# Fitting a minibinder to a MarR-family regulator

A protein surface that mixes oily and charged side chains poses a double problem: a binder must cover the nonpolar patches while leaving nearby charges with partners or access to water. Our example is a MarR-family DNA-binding transcriptional regulator from Methylobacterium.

Target sequence: MEPDPPRTARDRDRTRHALSDLVVAVFRLNGDLLAAGDTLVQDLGLTSARWQVLGAIALAPAPLPVAHIARNMGLARQSVQRLVGEMRADGLIRLAPNPHHRRAPLVAMTPRGAGAYRQAMARNALWSDGLTEGLAPEAVEAAAALLQGLQRRIGASHAAIASIAAEARQETPHETPHETPHETPHETPHETPHETPHETRQESRQETDR

The starting binder has 67 residues: SPVEESQKRLVTALFKYWRALQNYQLAKGGAVNGSPEAQREVREAARDYERALQRMDEAADQYKRDR

Computed backbone of the complex, before any changes:
């Protein structure tokens, strides 16, 4: 393989700006997919969030406690616990004993929950066919590959991130040598959006439909 | 600088949007057969989400102009 030529400053800036645009698009698309999902499944007693819970159960090789479902959804455990409670009250899921952790019951679908999930997945297939009509398969594949490649690059960049943070700390040393850098009052924006191609409900579409 | 300021505003808007989206999704999931209180929570979360979306779009547009 021939080595890549060095990047010009102009090319580096262009790519940085394009990455910014991509990040905004990813955030927006996530919201749009979730809104669409809400519309798609609401008459099944589901929302995109409930659908994601059922999906986590369906795809797991073994029954899961709530904490694992929350990790899969990128959400706080207590919030998912409340959601699971409402789904249980509505007859979509049930709790089973966890022989490994008495205080962490396993979450399973009821027959009604499994039926709702199957119908949601059937509707997803139809909606996906319509959504992608007229798109070149190669374009969709290239976009997915780019996003997956960025995920791998971010994962590999942890050492570089740590070096940058350590260097910045040396410029403004802390008073205490044992300080942890995790005093953050903010949300964790890195909780993964669920990989669900159909969950976005278009709230803005409903408001702009005149 | 103007570009640094607009970039900071965009990053903040992205976090607020993500948080508002999560809150809205959770509220909707909890209110399917919900009380009037749960439905009020959905309406509040919807307004917060719509504001955060608008602010994210505005911040993104401003950053594109400044950069």
């Amino acid at each position: 393989m021939e080595p890549d030529p060095p990047r010009t400053a102009r090319d580096r800036d262009r790519t940085r700006h394009a990455l910014s645009d991509l990040v905004v698009a990813v955030f927006r698309l996530n919201g749009d997919l979730l809104a669409a999902g809400d519309t798609l499944v609401q008459d099944l007693g589901l929302t995109s969030a409930r659908w994601q819970v059922l999906g986590a159960i369906a795809l797991a090789p073994a029954p899961l406690p709530v904490a694992h479902i929350a990790r899969n959804m990128g959400l706080a455990r207590q919030s998912v616990q409340r959601l699971v409670g409402e789904m249980r009250a509505d007859g979509l899921i049930r709790l089973a004993p966890n022989p490994h952790h008495r205080r962490a019951p396993l979450v399973a679908m009821t027959p009604r929950g499994a039926g709702a999930y199957r119908q949601a997945m059937a509707r997803n297939a139809l909606w996906s066919d319509g959504l992608t009509e007229g798109l070149a398969p190669e374009a969709v594949e290239a976009a997915a590959a780019l996003l997956q490649g960025l995920q791998r690059r971010i994962g590999a960049s942890h050492a570089a991130i740590a070096s940058i943070a350590a260097e910045a700390r040396q410029e403004t040393p802390h008073e205490t040598p044992h300080e942890t850098p995790h005093e953050t009052p903010h949300e964790t924006p890195h909780e993964t959006p669920h990989e669900t191609p159909h969950e976005t409900r278009q709230e803005s579409r409903q408001e702009t439909d005149r | 600088s103007p570009v640094e300021e607009s970039q900071k505003r965009l990053v903040t808007a992205l976090f607020k949007y993500w948080r508002a989206l999560q809150n809205y999704q959770l509220a909707k999931g909890g209110a399917v057969n919900g009380s009037p209180e749960a439905q009020r929570e959905v309406r509040e979360a919807a307004r917060d989400y719509e504001r955060a979306l608008q602010r994210m779009d505005e911040a993104a547009d401003q950053y594109k102009r400044d950069r």

All structures here are computer models, and all binding effects are predicted from them rather than measured.

The binder's first helix lies along the target's V24, F27, G31 and L34. Its second helix and loops reach charged target residues, including D21, R28, R82 and D90. Each variant is built from, and compared with, the best design so far, called the incumbent. Swaps always name binder residues.

## 1. Y24R and K64R

The binder's Y24, in helix 1, has no consistent target contact, while its K64, in helix 2, grazes the target's D21. With both arginines introduced, predicted affinity falls sharply. No reliable binding arrangement emerges, so we cannot inspect new contacts or tell which swap is responsible. The starting design remains the incumbent.

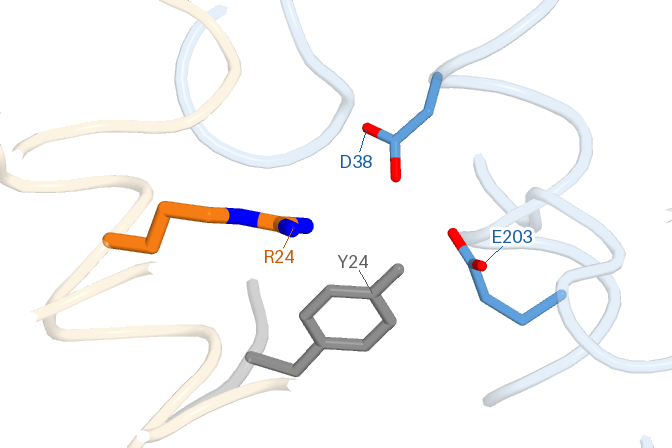
Y24R, overlaid on the earlier design's pose near target D38 and E203, with the old side chain gray, the new one orange and target residues blue. Only one of the repeated predictions is pictured each time, with dashes for its possible hydrogen bonds; the text goes by what most predictions agree on, which may be fewer bonds.

## 2. V32S

The binder's loop residue V32 rests against the target's G45 and R50. The predicted affinity conferred by V32S trails that of the incumbent, and the model cannot place the binder confidently. Serine is smaller and polar, so it plausibly loses valine's nonpolar fit against the glycine and the arginine's hydrocarbon stem. Valine stays.

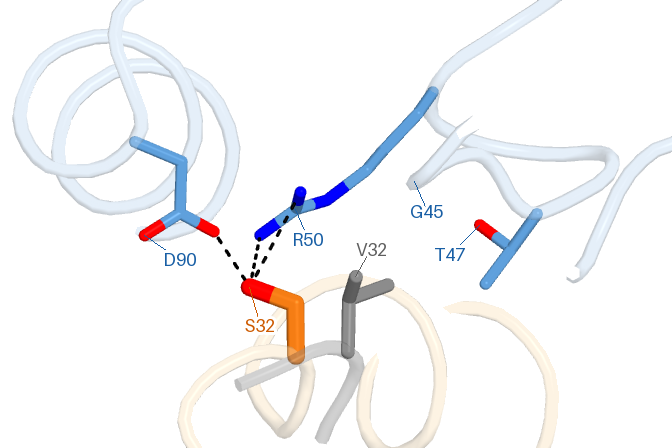
V32S with target G45, T47, R50 and D90.

## 3. E50Q and R67K

E50, in the binder's second helix, has no lasting target contact. Its terminal R67 leans on the target's H17, hydrogen-bonds to that residue's backbone and forms a salt bridge with D21. Relative to the incumbent, these swaps make the modelled interaction weaker, and neither is kept.

The binder shifts, with Q50 still unengaged. K67 retains the salt bridge and side-chain contact but loses the hydrogen bond. Arginine's broader set of hydrogen-bond donors may matter, although E50Q could contribute to the loss.

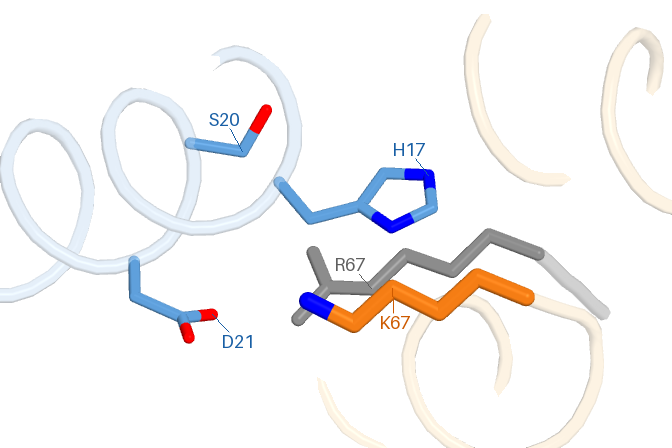
R67K with target H17, S20 and D21.

## 4. Q7F

Q7, early in the binder's first helix, makes no persistent contact. In the Q7F variant, predicted binding is about as strong as in the incumbent. The pose moves, and the ring just brushes the target's S20, probably burying too little surface to help. The swap is not adopted.

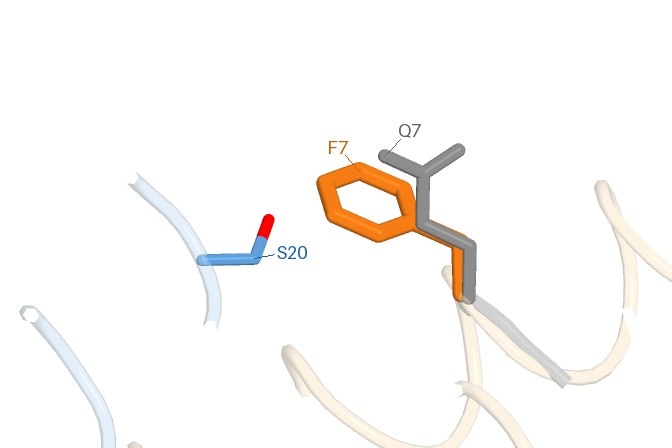
Q7F beside target S20.

## 5. E41R and R67F

The binder's E41, in helix 2, forms a salt bridge with the target's R82, while its R67 holds H17 and D21. The predicted verdict on this pair is an impaired binder, and the incumbent stands.

The binding arrangement becomes uncertain. E41R would put like charges together, and phenylalanine cannot form a salt bridge with aspartate. Either could explain the decline.

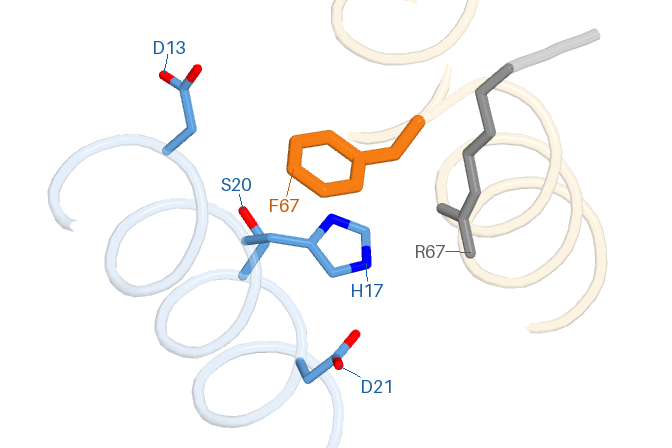
R67F with target D13, H17, S20 and D21.

## 6. Q22R

Q22, in the binder's first helix, sits against the target's L75. As I read the prediction, Q22R is essentially a non-event for binding. The pose changes, but arginine still meets L75. Both side chains have hydrocarbon stems, which may be all this contact requires. Glutamine is retained.

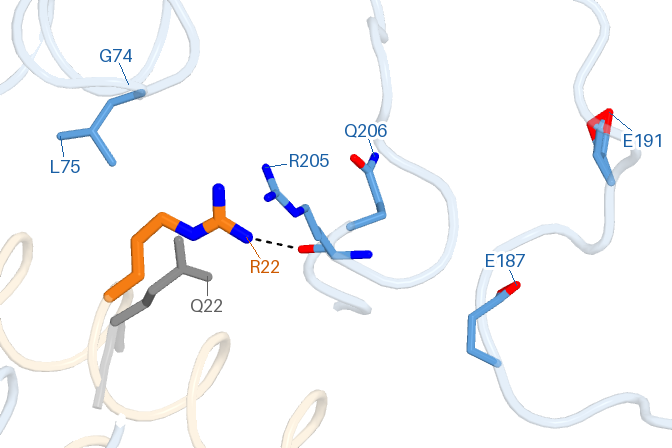
Q22R with target G74, L75, E187, E191, R205 and Q206.

## 7. Y24L

This variant changes only the binder's Y24, which lacks a regular target partner. With Y24L introduced, computed affinity holds roughly steady, so the incumbent is unchanged. The binder repositions, and leucine finds no partner either. The aromatic ring appears dispensable, though this does not tell us whether arginine alone would be tolerated.

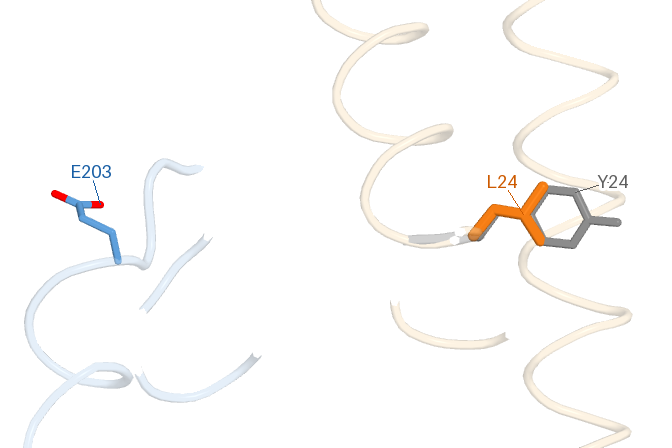
Y24L near target E203.

## 8. L53S and R67P

The binder's L53, in helix 2, lies against the target's R28, and its R67 engages H17 and D21. The affinity expected from L53S with R67P falls short of the incumbent's, so both are dropped.

Neither new residue keeps a stable contact. In the shifted pose, the binder's Y63 meets the target's H17 and S20, apparently without making up the loss. Every R67 replacement so far accompanies a decline, but always alongside another swap.

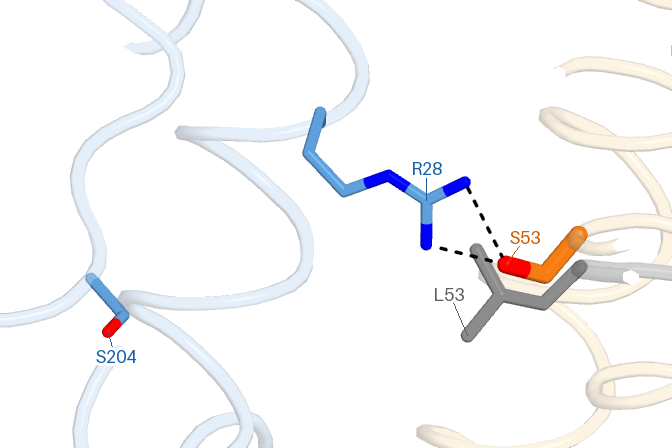
L53S with target R28 and S204.

## 9. V32Q

We return to the binder's V32 and its contacts with target G45 and R50. Relative to the incumbent, V32Q makes the predicted interaction much weaker, leaving no dependable pose. Both a small polar residue and a longer one have now fared worse, each as a lone swap. This suggests a preference for a compact, nonpolar side chain, and valine stays.

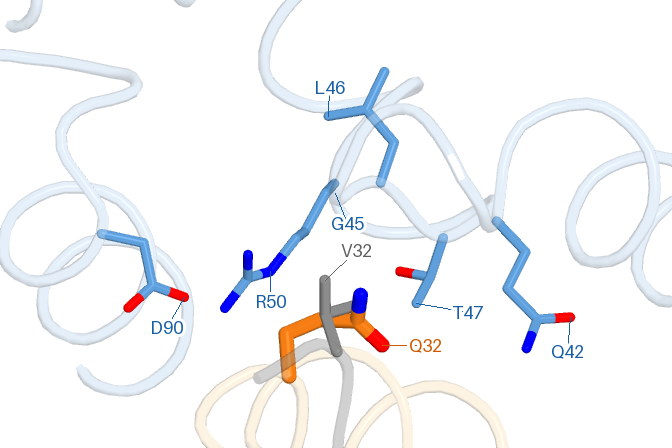
V32Q with target Q42, G45, L46, T47, R50 and D90.

## 10. L26Y and G30H

Toward the end of the binder's first helix, L26 contacts the target's S79, and G30 skims L83 and E86. In this variant, modelled binding is weaker than in the incumbent, and the pair is discarded. The model settles on no convincing placement. Two added rings may crowd this region, but we cannot separate their effects.

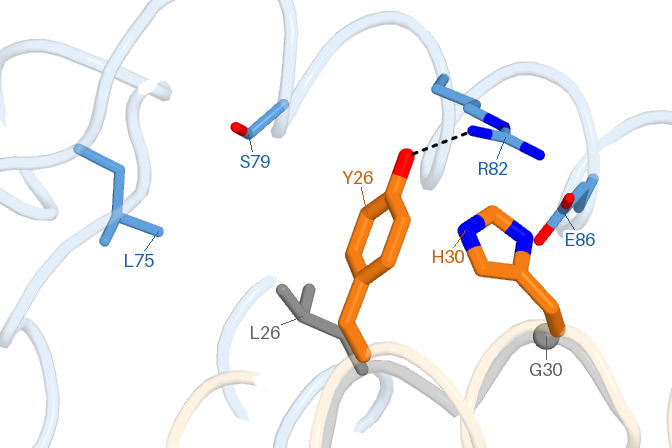
L26Y and G30H with target L75, S79, R82 and E86.

## 11. R19D

R19, in the binder's first helix, has no sustained contact with the target. The predicted verdict on R19D is an improved binder, and it becomes the incumbent. The pose shifts, yet aspartate makes no steady contact either. Reversing the charge might alter longer-range electrostatics, but the contacts do not explain the gain.

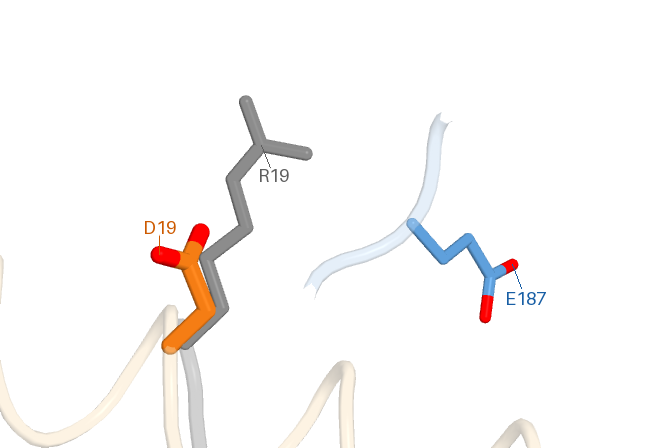
R19D near target E187.

## 12. L14F

The binder's L14, in helix 1, nestles against the target's V24 and F27. The way I see the prediction, L14F is a loss for binding. Phenylalanine keeps both partners and adds the target's V23, while the binder moves. The larger, rigid ring may disturb the fit elsewhere, a reminder that touching more residues need not help. Leucine stays.

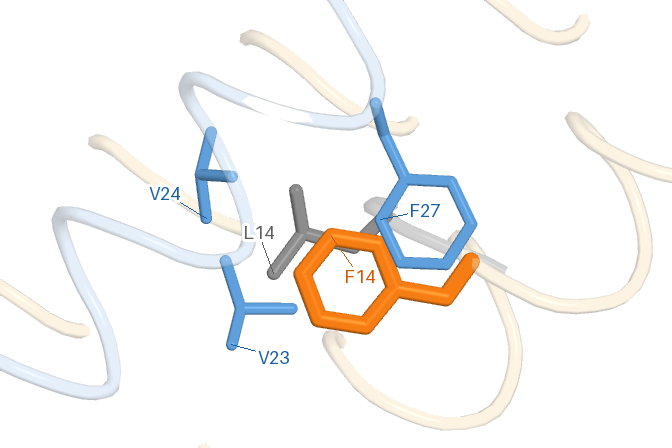
L14F with target V23, V24 and F27.

## 13. G30N

The binder's G30, which only lightly touches target L83 and E86, now changes alone. With G30N introduced, predicted affinity rises, and the swap joins R19D in the incumbent.

Asparagine settles against the target's R82 and E86, and the binder's Q22 gains a hydrogen bond to the backbone of target G74. A modest polar side chain plausibly fills space that glycine leaves empty while suiting its charged neighbours.

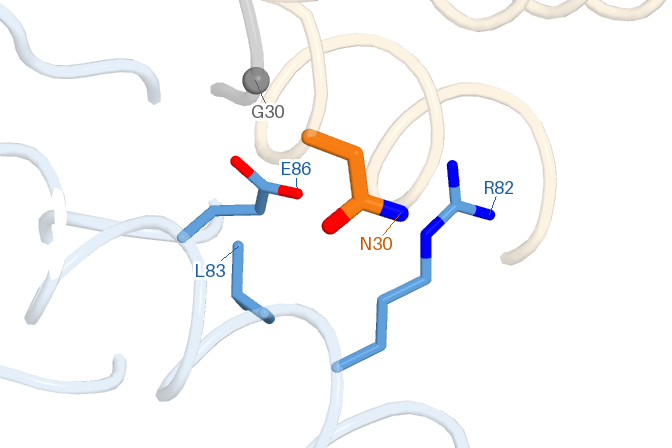
G30N with target R82, L83 and E86.

## 14. L21E and L26A

In the incumbent's first helix, L21 covers the target's G31 and L34, while L26 covers L75 and S79. The computed affinity conferred by L21E with L26A lies far below the incumbent's, and both leucines stay.

The pose shifts. E21 touches only L34, A26 loses contact, and the bond from binder Q22 to target G74 disappears. Placing a charge on a nonpolar patch and shortening another leucine could each be costly.

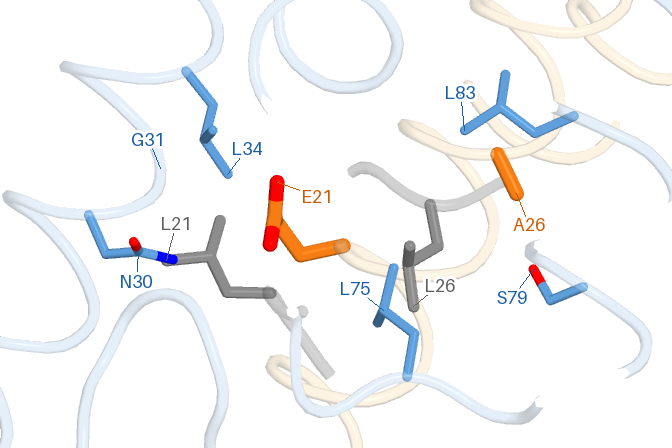
L21E and L26A with target N30, G31, L34, L75, S79 and L83.

## 15. V3E and W18N

Both positions lie in the binder's first helix, where V3 has no consistent contact and W18 rests on the target's F27. Relative to the incumbent, the pair makes the predicted interaction stronger, and both swaps are carried forward.

E3 hydrogen-bonds to the target's H17, and the smaller N18 still touches F27. As the binder shifts, its Q22 loses the bond to G74 and its L53 leaves R28. The new hydrogen bond or the reduced bulk may help, but neither swap is tested alone.

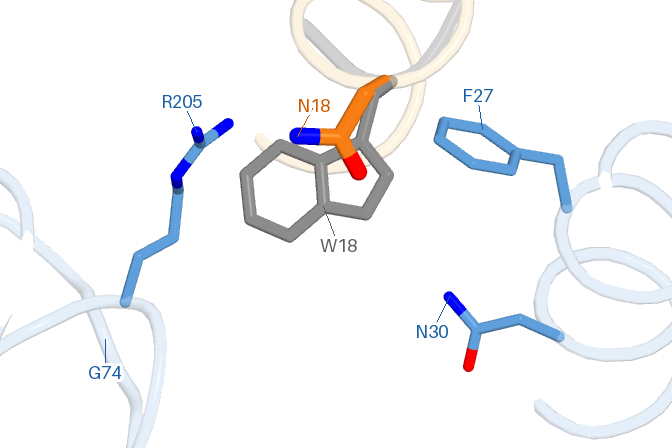
W18N with target F27, N30, G74 and R205.

## The resulting design

The best design combines V3E, W18N, R19D and G30N. It is predicted to bind far better than the start, with a confidently modelled interface.

Final sequence: SPEEESQKRLVTALFKYNDALQNYQLAKGNAVNGSPEAQREVREAARDYERALQRMDEAADQYKRDR

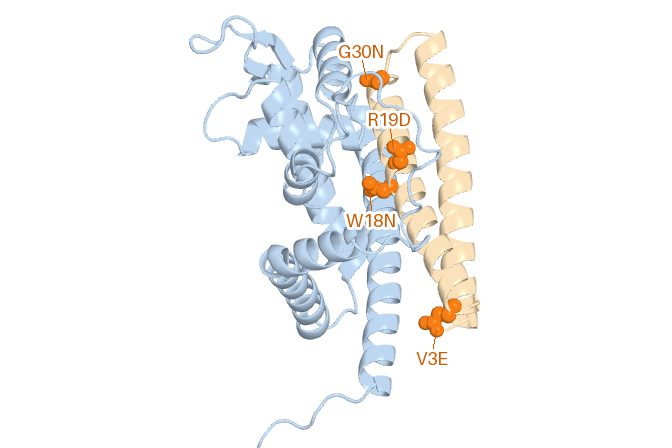
The final complex, with the target pale blue, the binder pale orange and side chains that differ from the start as orange spheres.

## What this target wants

The predictions favor nonpolar coverage along the binder's first helix: L10 and L14 over target V24, L14 and Y17 over F27, L21 over G31 and L34, and L26 over L75 and S79. The loop prefers compact valine at binder position 32, while small, polar asparagine suits position 30.

Around this core, the favored model pairs binder K28, E41, D57 and R67 with target D38, R82, R28 and D21, respectively. Binder E3, G29 and N33 add hydrogen bonds to target H17, R50 and D90. None of these positions is tested alone. Aspartate is favored at binder position 19 for unclear reasons, and position 18 needs no large ring, at least alongside E3.

The predictions argue against polar replacements for binder V32 and against phenylalanine at position 14. More tentatively, because the evidence comes from paired swaps, they discourage replacing R67, reversing the charge of E41 or giving up the leucines at positions 21 and 26.